Editing a nanobody against a protein-disulfide reductase

A tryptophan sits in a loop just ahead of the cysteine pair of this target, a protein-disulfide reductase from Rhabditida. It marks one side of the site approached by our binder, a 112-residue nanobody. Everything said here about structures and binding comes from computed predictions, not measurements.

The target sequence is: MSGLFADIGLKRNGSDALVNGGEALKGKQVALYFSASWCGPCKQFTPVLKDFYEEAAELGVEIVFVSFDRSEGDLTKYLAADHGEWLYIPFGSDHIQKLAAKFEVNGIPALVVIKENGDVITKEGRSDISSKPPKAVVSGWKSA

The starting nanobody is: EVQLVESGGGLVQAGGSLRLSCVASGIDIKKAMLAWYRQPPGNERDWVATIIGGSTDYADSVKGRFTVSRDNAKNTLYLQMNSLEPEDTATYYCWDEYRRIWGQGTLVTVSS

Computed backbone of the complex, before any changes:
Amino acid sequence: MSGLFADIGLKRNGSDALVNGGEALKGKQVALYFSASWCGPCKQFTPVLKDFYEEAAELGVEIVFVSFDRSEGDLTKYLAADHGEWLYIPFGSDHIQKLAAKFEVNGIPALVVIKENGDVITKEGRSDISSKPPKAVVSGWKSA
Amino acid sequence: EVQLVESGGGLVQAGGSLRLSCVASGIDIKKAMLAWYRQPPGNERDWVATIIGGSTDYADSVKGRFTVSRDNAKNTLYLQMNSLEPEDTATYYCWDEYRRIWGQGTLVTVSS
């Protein structure tokens, strides 16, 4: 995890503070959320993910939102309206495109769950959280 | 190895329609985030439309007039342009976001 996010600045929704991604994600079960405010299914899924996060955060899960929004205004509006208090990549960062390419994201919303070393546990995290209680979902991710 | 080749540009009267094509080789377009850009004469390239999976987004200036789509069997991205205006005159480019690859462009000229 520290390698993938070691030099990436992240922000937490609700704060202007830039934090080091490697430090913020240390010891966490990480899920990358690829989404955009112009995407109807994304706007339907984000509140579901928010409900999941309320319990999953206590179980050691952290979410990093990777936005395909095309303006900072759209990003900040989307964060304020629908998102939980998770981390996100600041608007304009080259890491948005690099992460999307690395994980071969071919549709949104996408929830890509990764190991400490960056290996993919599943690209079907959206399906997981829609079909199982949070404890079962997190347990499955951690045992993979 | 990866190539994007645009076609379908030409001269059209204001109010007319054109469909642009972008044939991809060396990639599978159903797994890509693809876009159309345009460069009006003497100006910078402007974003027109994006498609990823089943989701699309459009610049305000073309919303309701242009439609981006793809045919996965032909590995081809399309831009249907309706109600064309002289301000739509530009070279239109296909773009692969993940691989950062441009096509060669196809010129659209809209006459009044």
């Amino acid at each position: 995890m520290s390698g993938l996010f070691a030099d990436i600045g992240l922000k937490r929704n609700g704060s202007d503070a830039l934090v080091n991604g490697g430090e913020a994600l240390k010891g966490k079960q990480v899920a990358l959320y690829f989404s955009a405010s112009w995407c109807g299914p994304c706007k339907q899924f984000t509140p579901v993910l928010k409900d999941f996060y309320e319990e999953a955060a206590e179980l050691g899960v952290e979410i990093v939102f990777v936005s395909f929004d095309r303006s900072e205004g759209d990003l900040t509006k989307y964060l304020a309206a629908d998102h939980g208090e998770w981390l996100y990549i600041p608007f304009g960062s080259d890491h948005i495109q690099k992460l999307a390419a690395k994980f071969e994201v071919n549709g949104i919303p996408a929830l890509v769950v990764i190991k400490e070393n960056g290996d993919v546990i599943t690209k079907e995290g959206r399906s997981d959280i829609s079909s199982k209680p949070p404890k079962a979902v997190v347990s499955g991710w951690k045992s993979a | 190895e990866v190539q994007l080749v645009e076609s379908g540009g030409g001269l059209v009267q204001a109010g007319g329609s054109l469909r642009l094509s972008c044939v991809a080789s060396g990639i599978d377009i159903k797994k890509a985030m693809l876009a159309w850009y345009r460069q009006p004469p003497g100006n910078e390239r402007d974003w027109v439309a994006t498609i990823i999976g089943g989701s699309t987004d459009y610049a305000d200036s073309v919303k309701g007039r242009f439609t981006v789509s793809r045919d996965n069997a032909k590995n081809t991205l399309y831009l249907q342009m309706n109600s064309l205006e002289p301000e739509d005159t530009a070279t239109y480019y296909c773009w692969d976001e993940y691989r950062r690859i441009w096509g060669q462009g196809t010129l659209v000229t809209v006459s009044s």

Residues are numbered sequentially along each chain, not by an antibody scheme. The tryptophan is the target's W38, and the nanobody's S55 and D57, both in CDR2, rest against it. In the same CDR, I52 and G53 meet the target loop running from V105 to I108. The binder's M33 and W47 lie against the target's F68 and R70, respectively, while CDR3 reaches a target helix bearing Q97, A100 and A101.

Each variant makes one edit to the incumbent, the best design so far, and is compared with it. Edited positions always belong to the nanobody.

Changing G to Q at position 53 is predicted to weaken binding greatly. The glycine makes a backbone-to-backbone hydrogen bond with the target's N106, and with glutamine there is no reliable model of the complex. Such bonds draw two chains close together, so there may be little room for a side chain.

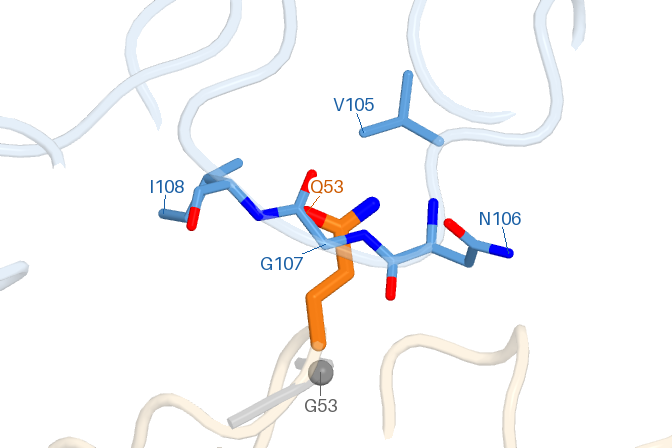
G to Q at position 53, laid onto the incumbent's pose beside target V105 to I108, with the old residue gray, the new side chain orange and the target's residues blue. The close-ups each come from a single predicted structure, whose polar contacts are dashed; the text goes by what most predictions agree on, which may be fewer bonds.

With G to S at position 53, the nanobody is predicted to bind much more weakly. Serine is small, yet the arrangement that pairs this backbone with the target's N106 gives way to an uncertain placement. Perhaps even serine is too large, or the loop needs backbone angles that only glycine adopts easily.

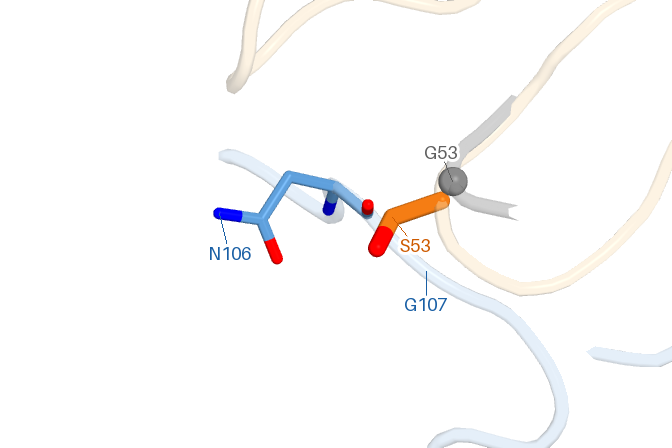
G to S at position 53, with target N106 and G107.

The edit G to F at position 53 is predicted to weaken binding sharply. An aromatic ring could in principle bury surface against the target's loop, but no convincing complex emerges. Its bulk probably obstructs the close approach that glycine makes to the target's N106.

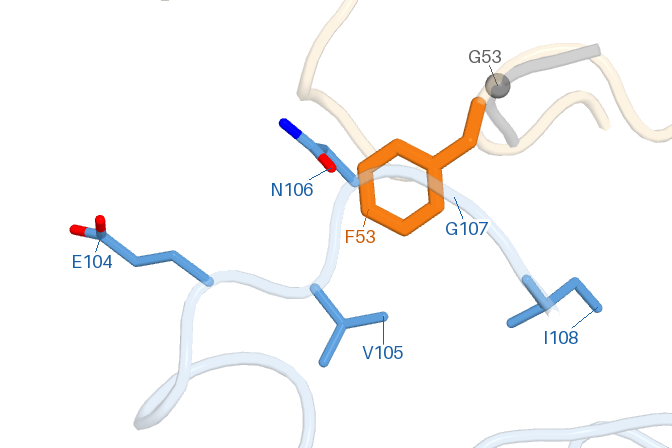
G to F at position 53, laid onto the incumbent's pose beside target E104 to I108.

A variant with I to V at position 52 is predicted to bind far more weakly. The isoleucine nestles against the target's F68, V105, N106, G107 and I108. Valine is also branched and hydrophobic, only one carbon smaller, yet the model cannot place this variant with confidence. The patch seems to need that extra reach.

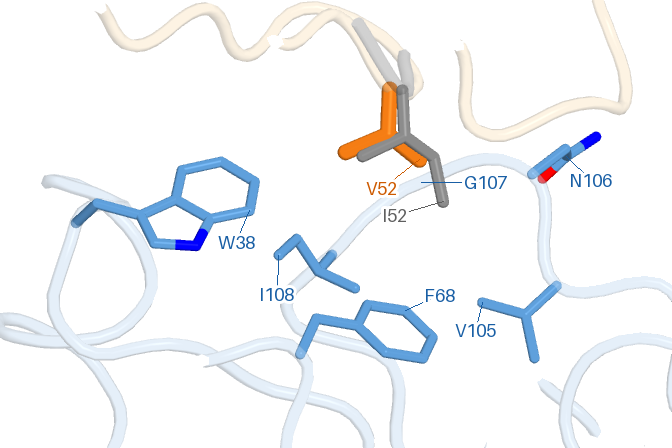
I to V at position 52, with target W38, F68 and V105 to I108.

In CDR3, E to R at position 97 is predicted to weaken binding severely. The binder's glutamate leans on the target's Q97, while the arginine version has no dependable bound structure. The edit both reverses a charge and lengthens a side chain, and either could be responsible.

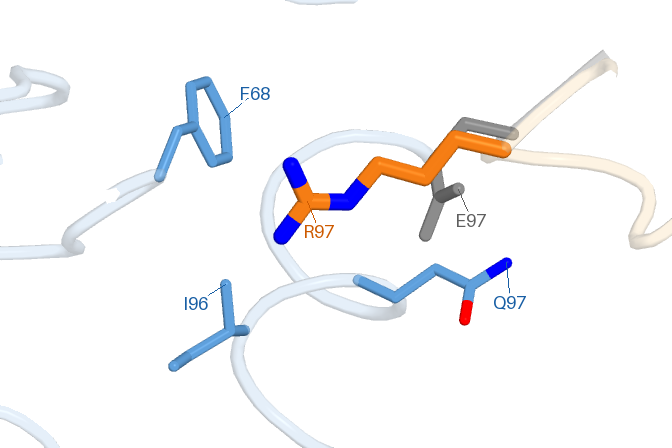
E to R at position 97, with target F68, I96 and Q97.

Swapping D to F at position 57 gives a design predicted to bind much more weakly. The aspartate lies against the target's W38. Stacking a ring on a tryptophan is often favorable, but here the docking becomes uncertain, suggesting that the spot suits something short and polar.

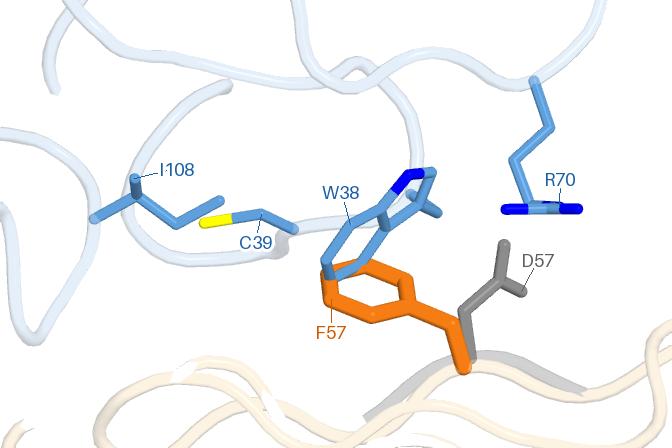
D to F at position 57, laid onto the incumbent's pose beside target W38, C39, R70 and I108.

The edit D to E at position 57 is predicted to weaken binding by a wide margin. Glutamate keeps the charge and adds one methylene, yet no trustworthy complex replaces the one in which aspartate meets the target's W38. Charge alone is apparently not enough, and length seems to matter.

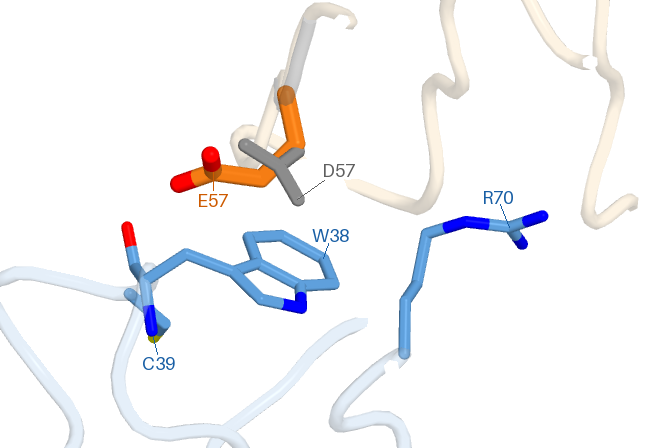
D to E at position 57, laid onto the incumbent's pose beside target W38, C39 and R70.

With G to P at position 53, predicted binding is far weaker. Proline restricts the backbone and has no amide hydrogen to donate, an awkward replacement for a residue that bonds to the target's N106 through its main chain. The position of the nanobody is left unresolved, as with the other departures from glycine.

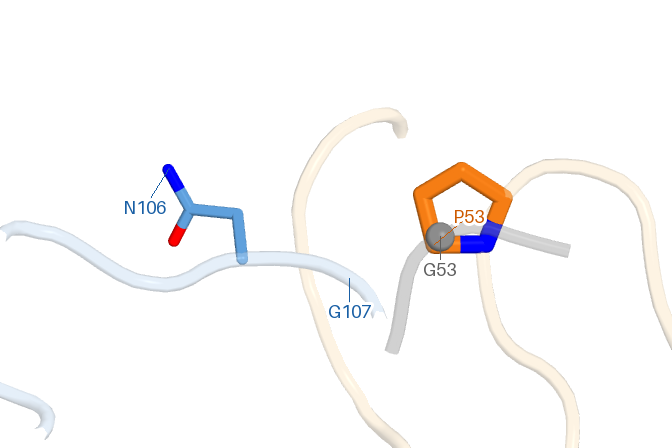
G to P at position 53, with target N106 and G107.

Changing T to P at position 56 is predicted to weaken binding heavily. The threonine only grazes the target's W38, so lost contact hardly explains why no reliable complex forms in the model. More likely, proline distorts the stretch of CDR2 that presents S55 and D57 to the tryptophan.

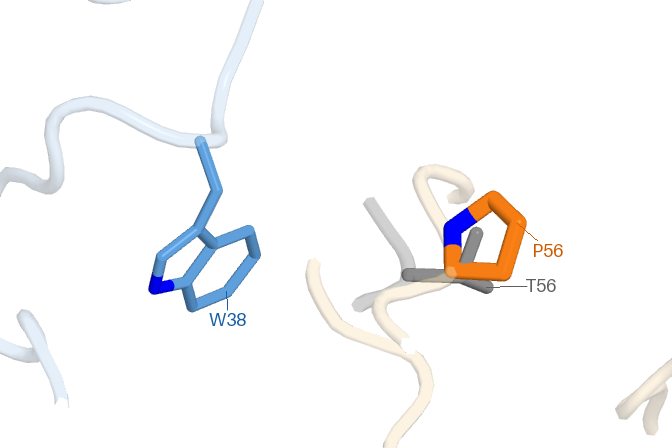
T to P at position 56, laid onto the incumbent's pose beside target W38.

A nanobody with G to K at position 53 is predicted to bind much more weakly. Lysine is flexible, but it too leaves the docking uncertain where glycine bonds to the target's N106. Side chains of very different chemistry fare alike here, which points to a need for glycine itself.

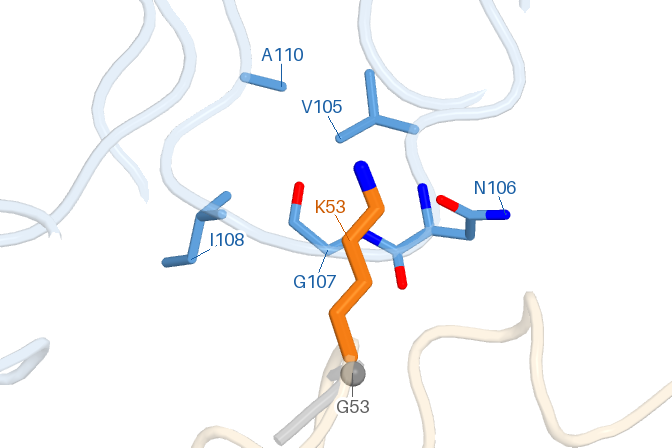
G to K at position 53, laid onto the incumbent's pose beside target V105 to I108 and A110.

In CDR1, K to S at position 30 is predicted to strengthen binding. Both lysine and serine merely brush the target's N106, but the binder's neighboring K31 now settles against that asparagine. The shorter, uncharged side chain may let CDR1 sit more comfortably. This variant becomes the incumbent, and S30 is carried forward.

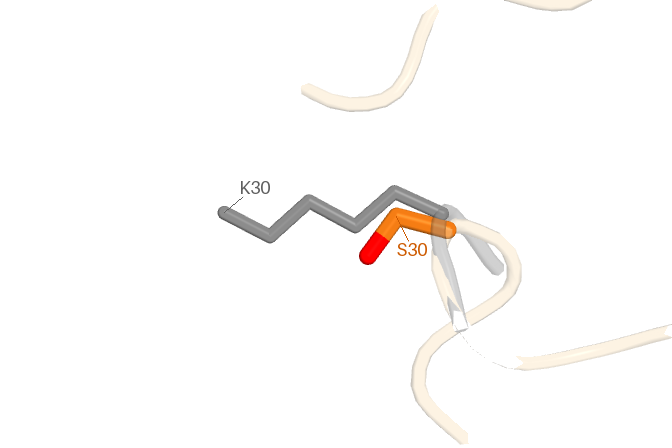
K to S at position 30, with no target residue close enough to be drawn.

On this new background, D to E at position 57 is predicted to weaken binding greatly. Once more, aspartate rests on the target's W38 and glutamate yields no credible complex. The change in CDR1 does not appear to make CDR2 any more tolerant of the longer acid.

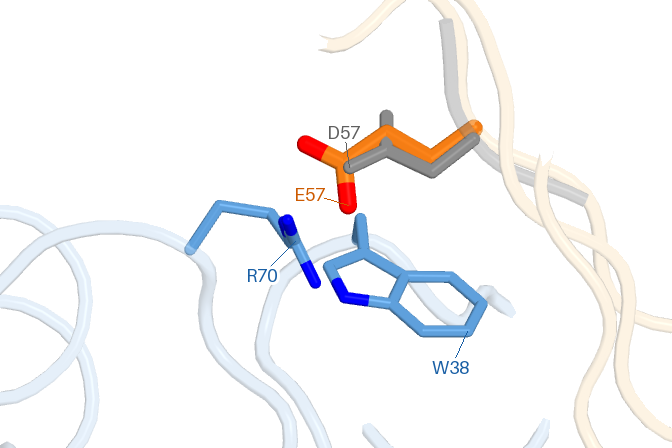
D to E at position 57, with target W38 and R70.

With A to T at position 32, the nanobody is predicted to bind much more tightly. Neither residue makes lasting contact with the target, and the binder's K31 actually loses its packing against the target's N106, so the contacts do not explain the gain. Threonine's branched side chain might steady CDR1 from within. This variant takes over as the incumbent, carrying both S30 and T32.

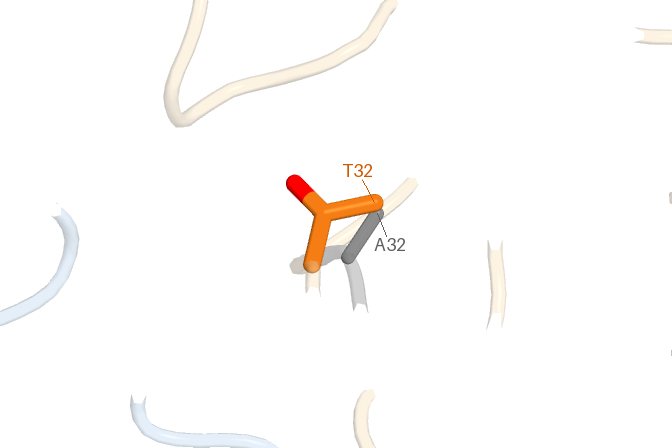
A to T at position 32, with no target residue close enough to be drawn.

The edit K to E at position 31 is predicted to weaken binding. The lysine lightly touches the target's E104, V105 and N106, while glutamate keeps only the latter two within reach. Elsewhere, the binder's E97 picks up packing against the target's Q97, without making up the difference. Repulsion between the new acid and the target's E104 is a plausible cause.

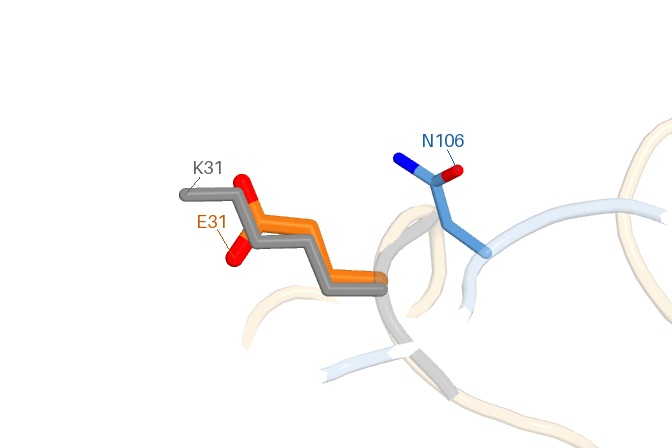
K to E at position 31, with target N106.

A variant with D to H at position 57 is predicted to bind far more weakly. Histidine in place of the aspartate on the target's W38 leaves no well-defined complex. Like phenylalanine and glutamate, it is larger than aspartate, so a tight limit on size or shape would fit all of these results.

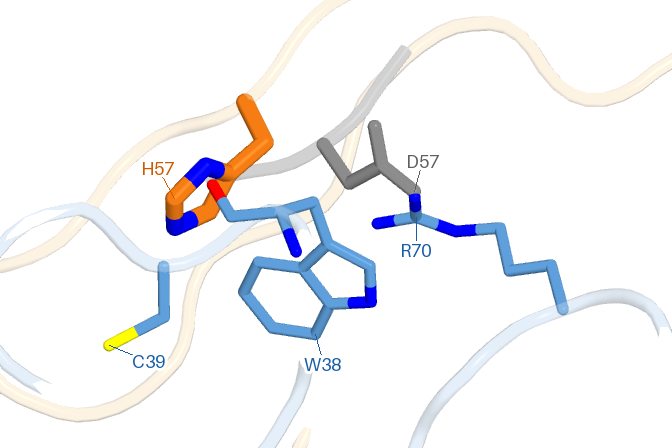
D to H at position 57, with target W38, C39 and R70.

Changing S to F at position 55 is predicted to weaken binding substantially. Serine contacts the target's W38, and the ring extends that to C39 and P41. The binder's M33 also reaches W38, and its K31 packs against the target's E104 and forms a salt bridge with it. However, the binder's I52 loses the target's F68 and V105, and its Y98 loses a backbone hydrogen bond to the target's Q97. The ring seems to shift the nanobody, trading central contacts for less valuable ones.

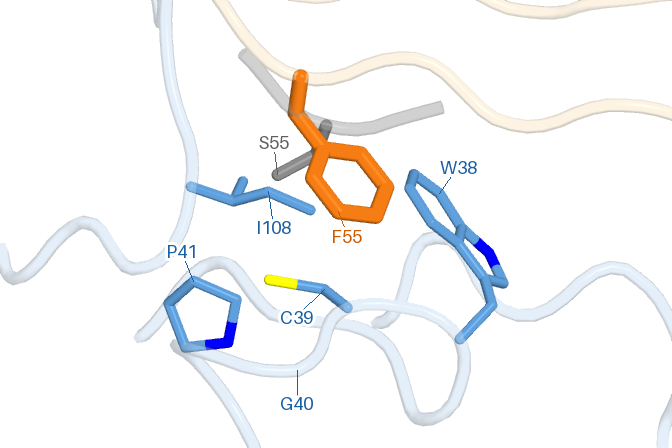
S to F at position 55, with target W38, C39, G40, P41 and I108.

With Y to Q at position 98, the design is predicted to bind much more weakly. This CDR3 tyrosine lies across the target's A100, A101 and V105 and hydrogen-bonds to the backbone of V105, while its own backbone bonds to the target's Q97. The glutamine version cannot be docked with confidence. Glutamine can make hydrogen bonds, but probably cannot replace a flat ring over these small hydrophobic residues.

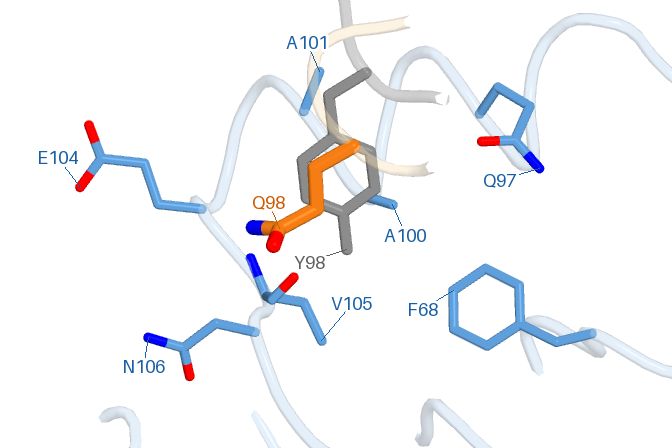
Y to Q at position 98, with target F68, Q97, A100, A101 and E104 to N106.

The best design overall combines K to S at position 30 with A to T at position 32. It is predicted to bind much more tightly than the starting nanobody, and its interface is modelled with confidence. The contacts are largely the original ones, although the binder's R100 now hydrogen-bonds to the target's Q97 and its E97 no longer packs there.

Its sequence is: EVQLVESGGGLVQAGGSLRLSCVASGIDISKTMLAWYRQPPGNERDWVATIIGGSTDYADSVKGRFTVSRDNAKNTLYLQMNSLEPEDTATYYCWDEYRRIWGQGTLVTVSS

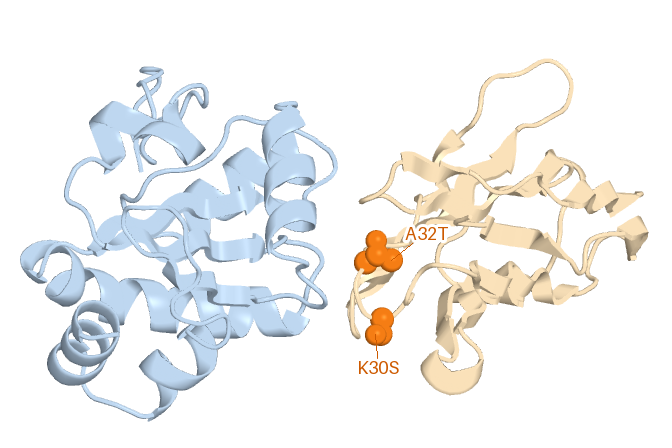
The whole final complex, with the target pale blue, the binder pale orange and the side chains that differ from the start as orange spheres.

For this target, the predictions favor a close fit to the loop from V105 to I108, with isoleucine at binder position 52 to cover it and glycine at 53 to pair with the backbone of N106. They favor tyrosine at binder position 98, bridging that loop and the helix. Against the target's W38, they prefer short polar residues, serine at 55 and aspartate at 57. The binder's M33, W47 and R100 complete the interface, though none is tested by an edit.

The predictions argue against replacing the binder's G53, shortening I52, enlarging S55 or D57, or giving up the ring of Y98. They also disfavor proline at 56, arginine at 97 and glutamate at 31, near the target's E104. The predicted gains lie in CDR1, where serine at 30 and threonine at 32 help with little or no direct contact with the target.